Target, an SsgA family sporulation/cell division regulator from Actinomycetota: MSSSTTVSAELGLRLVVPGRPAVPLLAGLDYASDDPYAIRMTFYVGNDDPVEWIFARELLTVGIVRPVGDGDVRVGPGTDRILHISLSSPFGTALFEVPLAPLADFLHQTYRLVSAGHESEFVDIDVELENLLWPS

Starting binder, a 70-residue minibinder: SYKEAARRLLETVLTDDKAGEEVVEKLEKILQRMYETGELERRLADPEGREIIERAVAIMEAFYERKARQ

Structure prediction before any mutation:
Amino acid sequence: MSSSTTVSAELGLRLVVPGRPAVPLLAGLDYASDDPYAIRMTFYVGNDDPVEWIFARELLTVGIVRPVGDGDVRVGPGTDRILHISLSSPFGTALFEVPLAPLADFLHQTYRLVSAGHESEFVDIDVELENLLWPS
Amino acid sequence: SYKEAARRLLETVLTDDKAGEEVVEKLEKILQRMYETGELERRLADPEGREIIERAVAIMEAFYERKARQ
């Protein structure tokens, strides 16, 4: 049996911008047990540098069943096995249509690595306080 | 980064009473020592230092607000 400290996946998704055709994109999903509350999603946009967003794992998980928001991020179920993720900035709002099954599978794998409600067991409080108060 | 550490500490105080209590107790002791030694004043004079201290206070405030609602 091998233990892993990370979970990674790739999925195809669509960017919906009002007044323009939907744009198919690839995204990477990354999770690490030493950052147990966060999912890192990396969007690969044509020839531009990749764009990263960090989501609370719980936000994505709850968003599968009902609309939820946290600041500039909103997550909620769409139609036809799609999850909607809405990202807002001063320049506008982007809507992503994310296939539910591969996202749910990724989240399930992260919960196998770090169970819901046990995230704090993977946080070293002394290390985090050091990194906060005395950053390099 | 200190921002990522702040995020993890904030999530800890918002979701786990026992671990959150440990975070806040340690932060209070550290900030008091910084005040007594003059380090807090020096940090608040620097923009990054000020942001770091503000994030530390926000973490403690989040914990106390949660406890007040229980």

The binder's helices lie against a hydrophobic stretch of the target, made of I125, L129, L132, L133, W134 and P135. Binder helix 1 also reaches target Y37 and the charged D35, R40 and E128. All structures and binding effects here are computed predictions, not experimental findings. Each variant is compared with the parent sequence, meaning the best binder so far.

Is Y2W predicted to give tighter, looser or the same binding?

Result: The same. In helix 1, tryptophan rests against target L132 and P135 just as tyrosine does, so the larger ring finds no new partner.

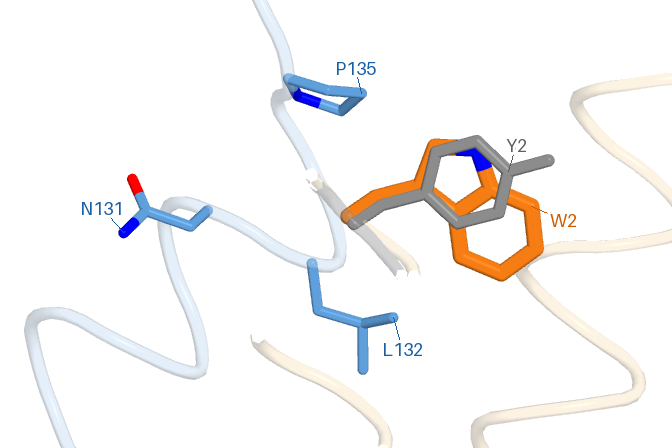
Y2W beside target L132 and P135, with the old side chain gray, the new one orange and target residues blue. The close-ups each come from a single predicted structure, whose polar contacts are dashed; only those that persist from model to model count as bonds in the text.

Consider R43Y. Does it raise, lower or preserve predicted binding?

Result: Preserves it. This helix 3 position keeps its hydrogen bond to the backbone of target L133, so arginine's charge seems dispensable. At target W134, binder E39 gains a hydrogen bond while binder M34 loses contact.

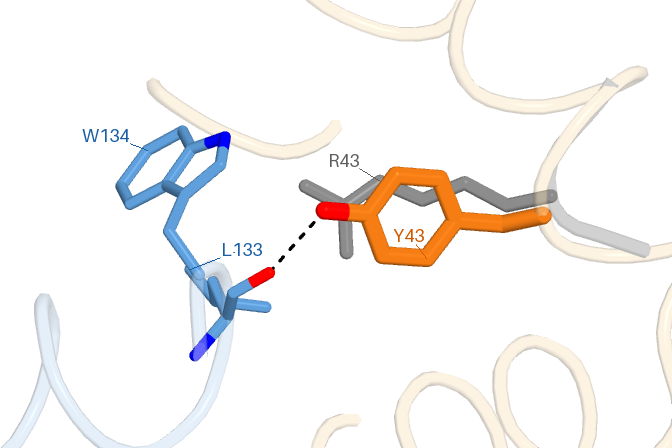
R43Y beside target L133 and W134.

Is T12I likely to strengthen binding?

Result: Yes, predicted binding improves. Threonine in helix 1 only grazes target Y37, S120 and V123, whereas isoleucine packs against Y37. A nonpolar side chain plausibly suits that ring better. Binder D16 also hydrogen-bonds to Y37, taking over from binder T15, and binder R7 meets target I54, although binder E11 and A5 lose some packing. T12I joins the parent sequence.

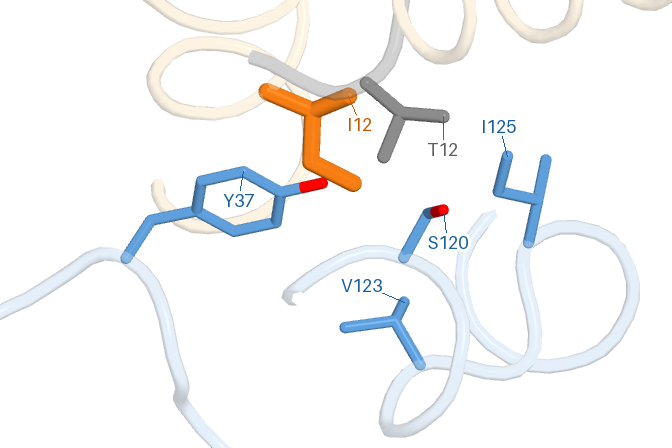
T12I with target Y37, S120, V123 and I125.

Does M34F affect how the binder is predicted to bind?

Result: It doesn't appear to. Methionine in helix 2 touches target L133 and W134. Phenylalanine keeps only W134, which binder I30 no longer reaches, so an aromatic ring offers no evident advantage.

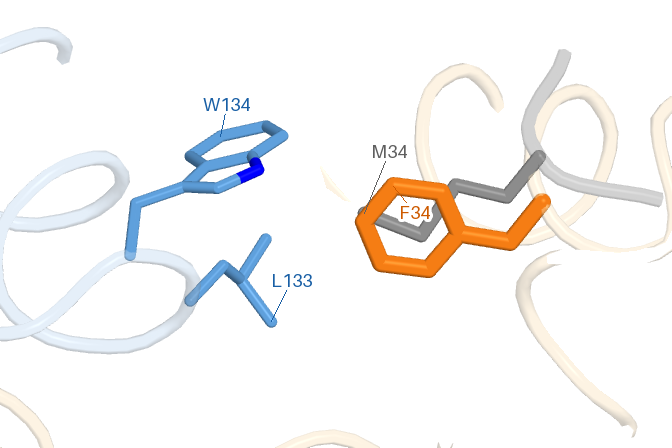
M34F beside target L133 and W134.

Up, down or flat: how does E22Q with L27A affect predicted binding?

Result: Flat. These helix 2 positions largely withdraw from target I125 and L129, respectively. Binder K26 adds packing against target I125 and D126, and binder I30 against L129, which may compensate.

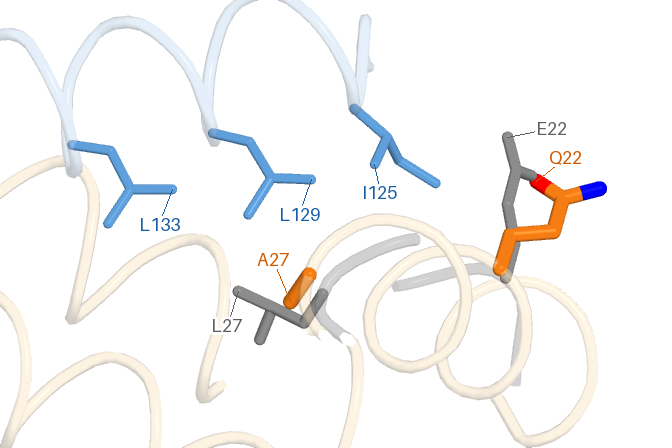
E22Q and L27A with target I125, L129 and L133.

What is the predicted binding outcome of Y2D with I30E?

Result: Unchanged binding. Aspartate still meets target L132 and P135, and glutamate in helix 2 still meets target L133 and W134. Binder R8 and I52 lose some packing. Acids are unlikely partners for such nonpolar residues, and the contacts don't explain the tolerance.

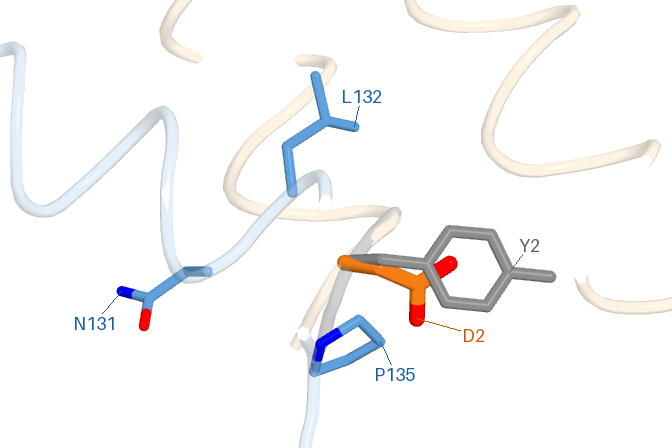
Y2D beside target N131, L132 and P135.

Is predicted binding tighter, looser or the same with L9W and I59M?

Result: Much looser. The variant cannot be placed reliably on the target. In the parent sequence, L9 of helix 1 nestles against target E128, L129 and L132, while I59 of helix 4 just brushes L132. Tryptophan may be too bulky for leucine's place, though neither substitution is tested alone.

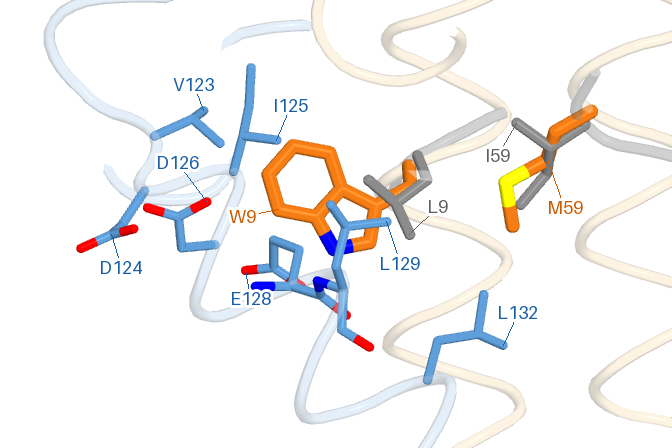
L9W and I59M overlaid on the parent's pose, with target I125, E128, L129 and L132.

Consider Y2R with R8Y. Does the pair raise, lower or preserve predicted binding?

Result: Lowers it sharply. Arginine at position 2 gives up target L132 and P135. Tyrosine at position 8, also in helix 1, keeps a hydrogen bond to the backbone of target D34 and spreads onto P36 and V123, but cannot form arginine's salt bridge to target E128. Binder I30 and I52 also lose packing. Either substitution could be responsible.

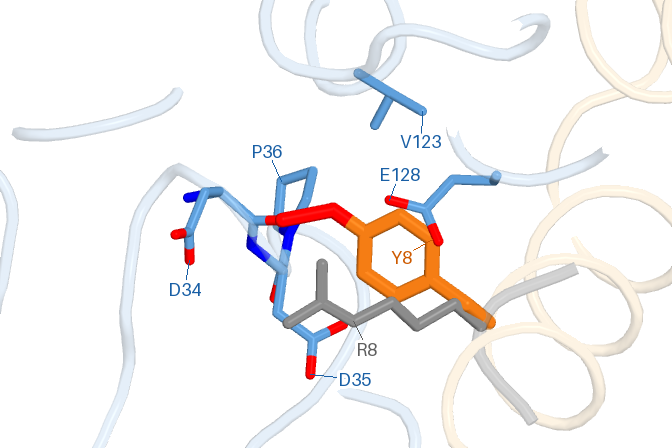
R8Y with target D34, D35, P36, V123 and E128.

Is Y2R with R7W likely to strengthen binding?

Result: No, it probably weakens it greatly, and no dependable bound arrangement emerges. The pair removes tyrosine from target L132 and P135, along with the helix 1 arginine that pairs with target D35 and touches I54. Y2R is common to this variant and the preceding one, making it suspect, but each also sacrifices a salt bridge.

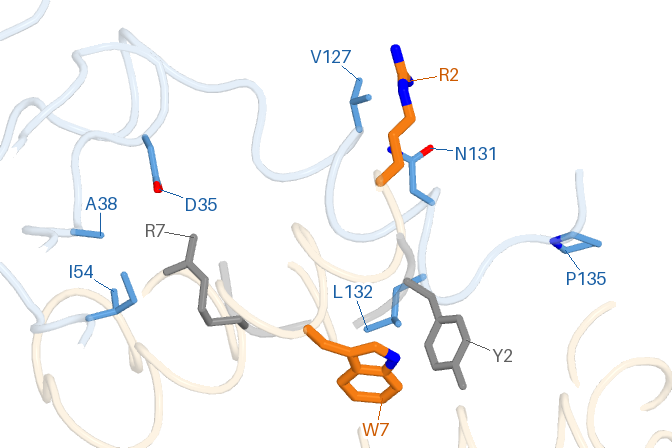
R7W and Y2R with target D35, I54, L132 and P135.

With I12 now in the parent sequence, does Y2W affect predicted binding?

Result: It doesn't appear to. Either ring again lies against target L132 and P135, so extra aromatic surface seems to add nothing.

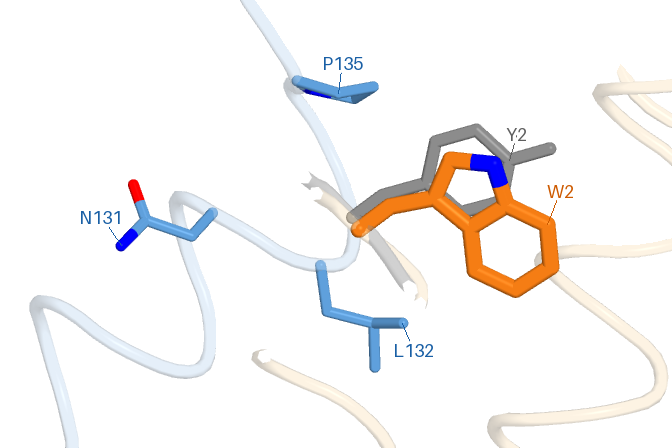
Y2W beside target N131, L132 and P135.

Does R33E send predicted binding up, down or leave it flat?

Result: Flat. Neither side chain at this helix 2 position engages the target consistently, which probably explains why reversing the charge matters so little.

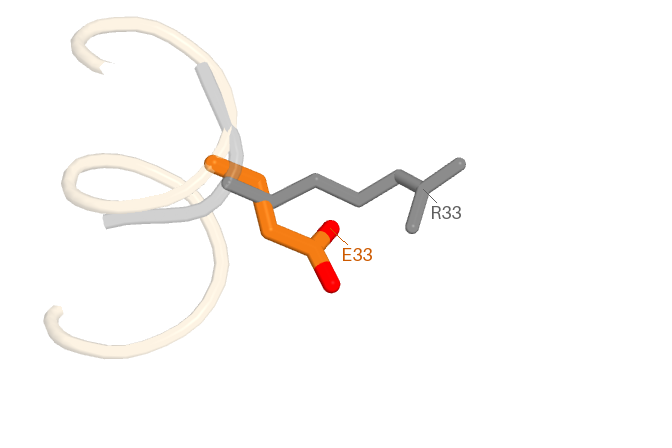
R33E, with no target residue close enough to be drawn.

How would you characterise the predicted outcome of L9W with E22K?

Result: Severely impaired binding, with no trustworthy placement on the target. The pair replaces the leucine against target E128, L129 and L132 and the glutamate against target I125. Both L9W variants fare this way with different partners, which suggests crowding at position 9 without excluding a role for E22K.

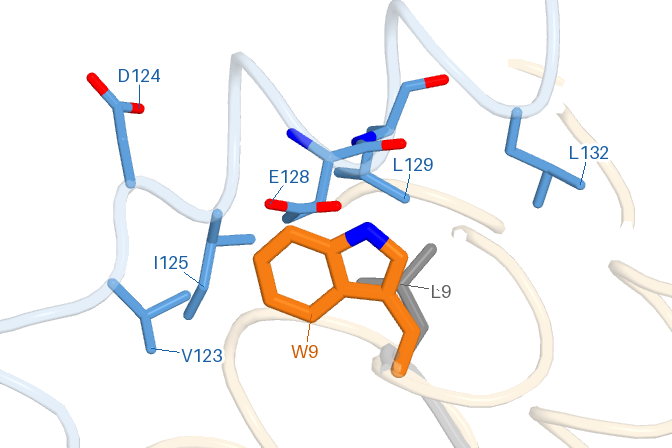
L9W overlaid on the parent's pose, with target I125, E128, L129 and L132.

What is the predicted verdict on E11L with L14K: tighter, looser or the same?

Result: Tighter. Glutamate 11 in helix 1 only skims target Y37, A38 and I54, whereas leucine settles against Y37, A38 and A56, a largely nonpolar patch. One turn along, leucine 14 has no lasting target partner, but lysine forms a salt bridge with target D70. Binder R8 loses its packing against target E128. Both new side chains suit their surroundings, and the gain belongs to the pair. Both join the parent sequence.

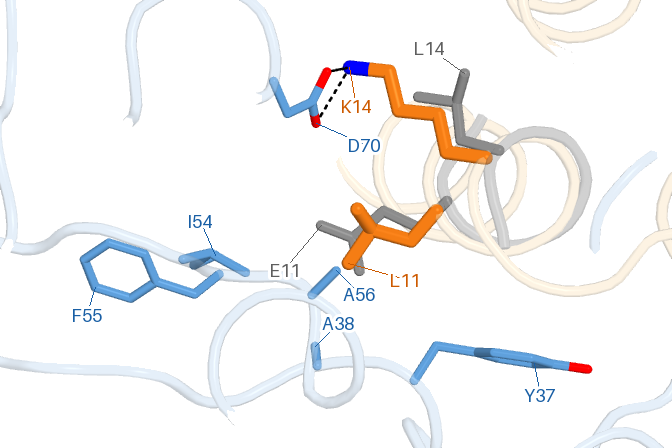
E11L and L14K with target Y37, A38, A56 and D70.

Consider A5Q with K14T. Is predicted binding raised, lowered or preserved?

Result: Preserved. Glutamine in helix 1 keeps alanine's contacts with target N131 and L132, while threonine loses target D70. Binder R8 gains a salt bridge to target D35, and binder Y2 and I30 shed some packing. The D70 bridge thus looks dispensable, hinting that L11 matters more than K14, although compensation is possible.

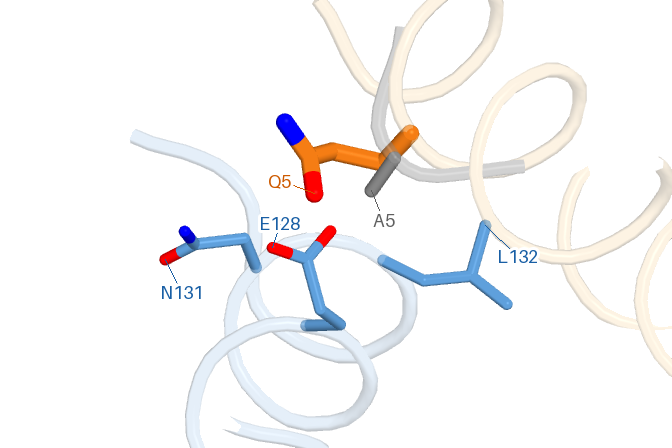
A5Q beside target E128, N131 and L132.

Is R50K likely to strengthen binding?

Result: No, it is probably neutral. This helix 4 substitution keeps the positive charge, and neither residue holds a contact with the target.

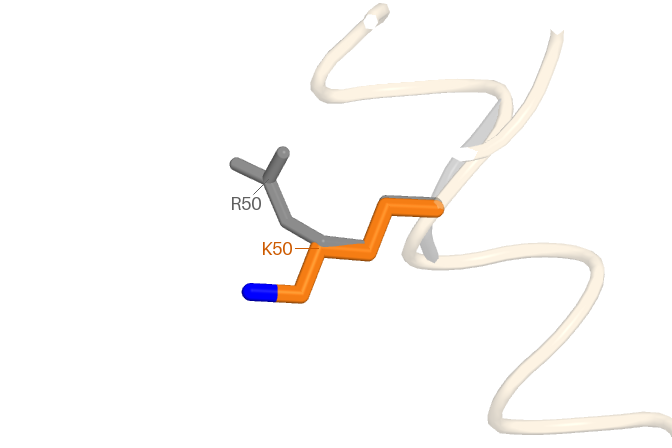
R50K, with no target residue near enough to be shown.

Does K26V affect predicted binding?

Result: It doesn't appear to. Valine in helix 2 keeps lysine's contact with target L129 but gives up the salt bridge to target D126. That bridge may contribute little, as is common for ion pairs exposed to water.

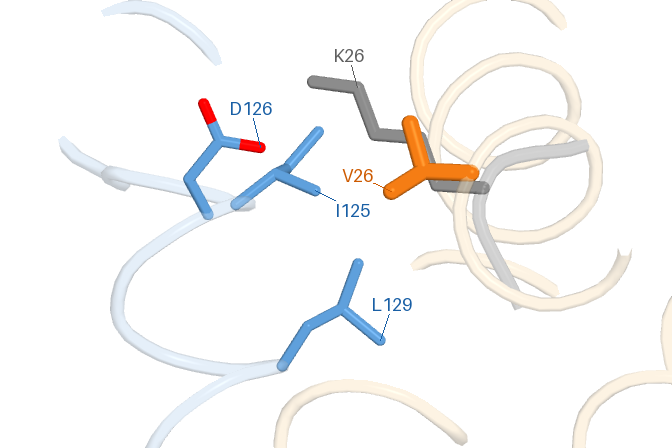
K26V with target I125, D126 and L129.

Up, down or flat: what does I52V do to predicted binding?

Result: Flat. Isoleucine in helix 4 reaches target L132, L133 and P135, while the shorter valine retains only L133. The lost contacts are apparently minor.

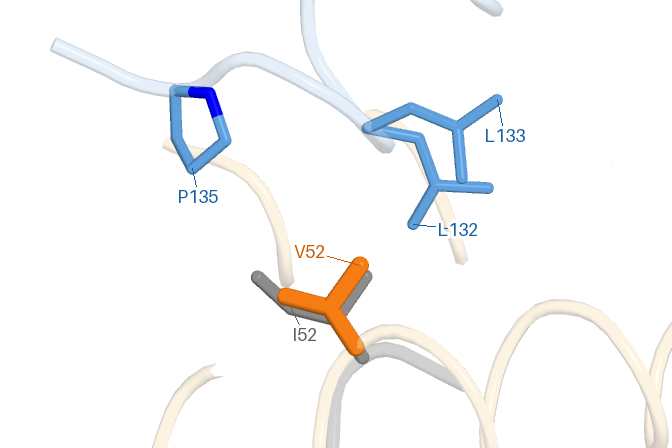
I52V beside target L132, L133 and P135.

The best design carries E11L, T12I and L14K, and is predicted to bind far better than the starting binder, with a confidently modelled interface.

Final sequence: SYKEAARRLLLIVKTDDKAGEEVVEKLEKILQRMYETGELERRLADPEGREIIERAVAIMEAFYERKARQ

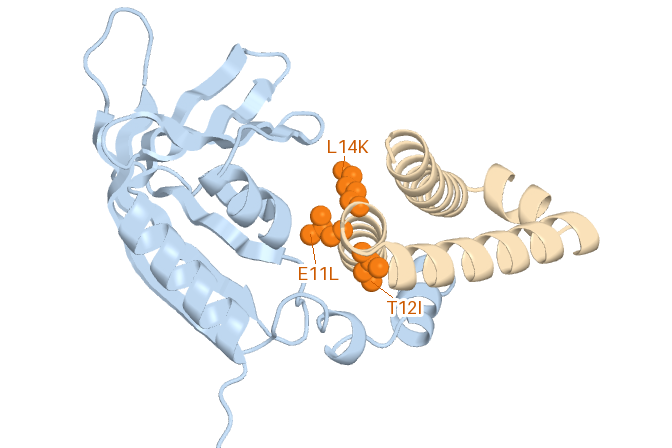
The final complex, with the target pale blue, the binder pale orange and side chains that differ from the start as orange spheres.

Against this target, the predictions favor a helix 1 that presents aliphatic side chains to the Y37 region: isoleucine at binder position 12 against Y37, and leucine at 11 against Y37, A38 and A56. Lysine at 14 can pair with target D70 but appears optional. They also favor keeping leucine at 9 against target L129 and L132, and arginines at 7 and 8 for target D35 and E128, although those positions are only changed in pairs.

Binder positions 2, 27, 30, 34 and 52 cover the target's hydrophobic stretch from L129 to P135, and position 43 hydrogen-bonds to its backbone. They tolerate several replacements, none with a predicted gain, and changes away from the interface, at 33 and 50, are likewise neutral. The substitutions to avoid are those found in the variants with large predicted losses, chiefly tryptophan at 9, arginine at 2, and aromatic residues in place of the arginines at 7 and 8.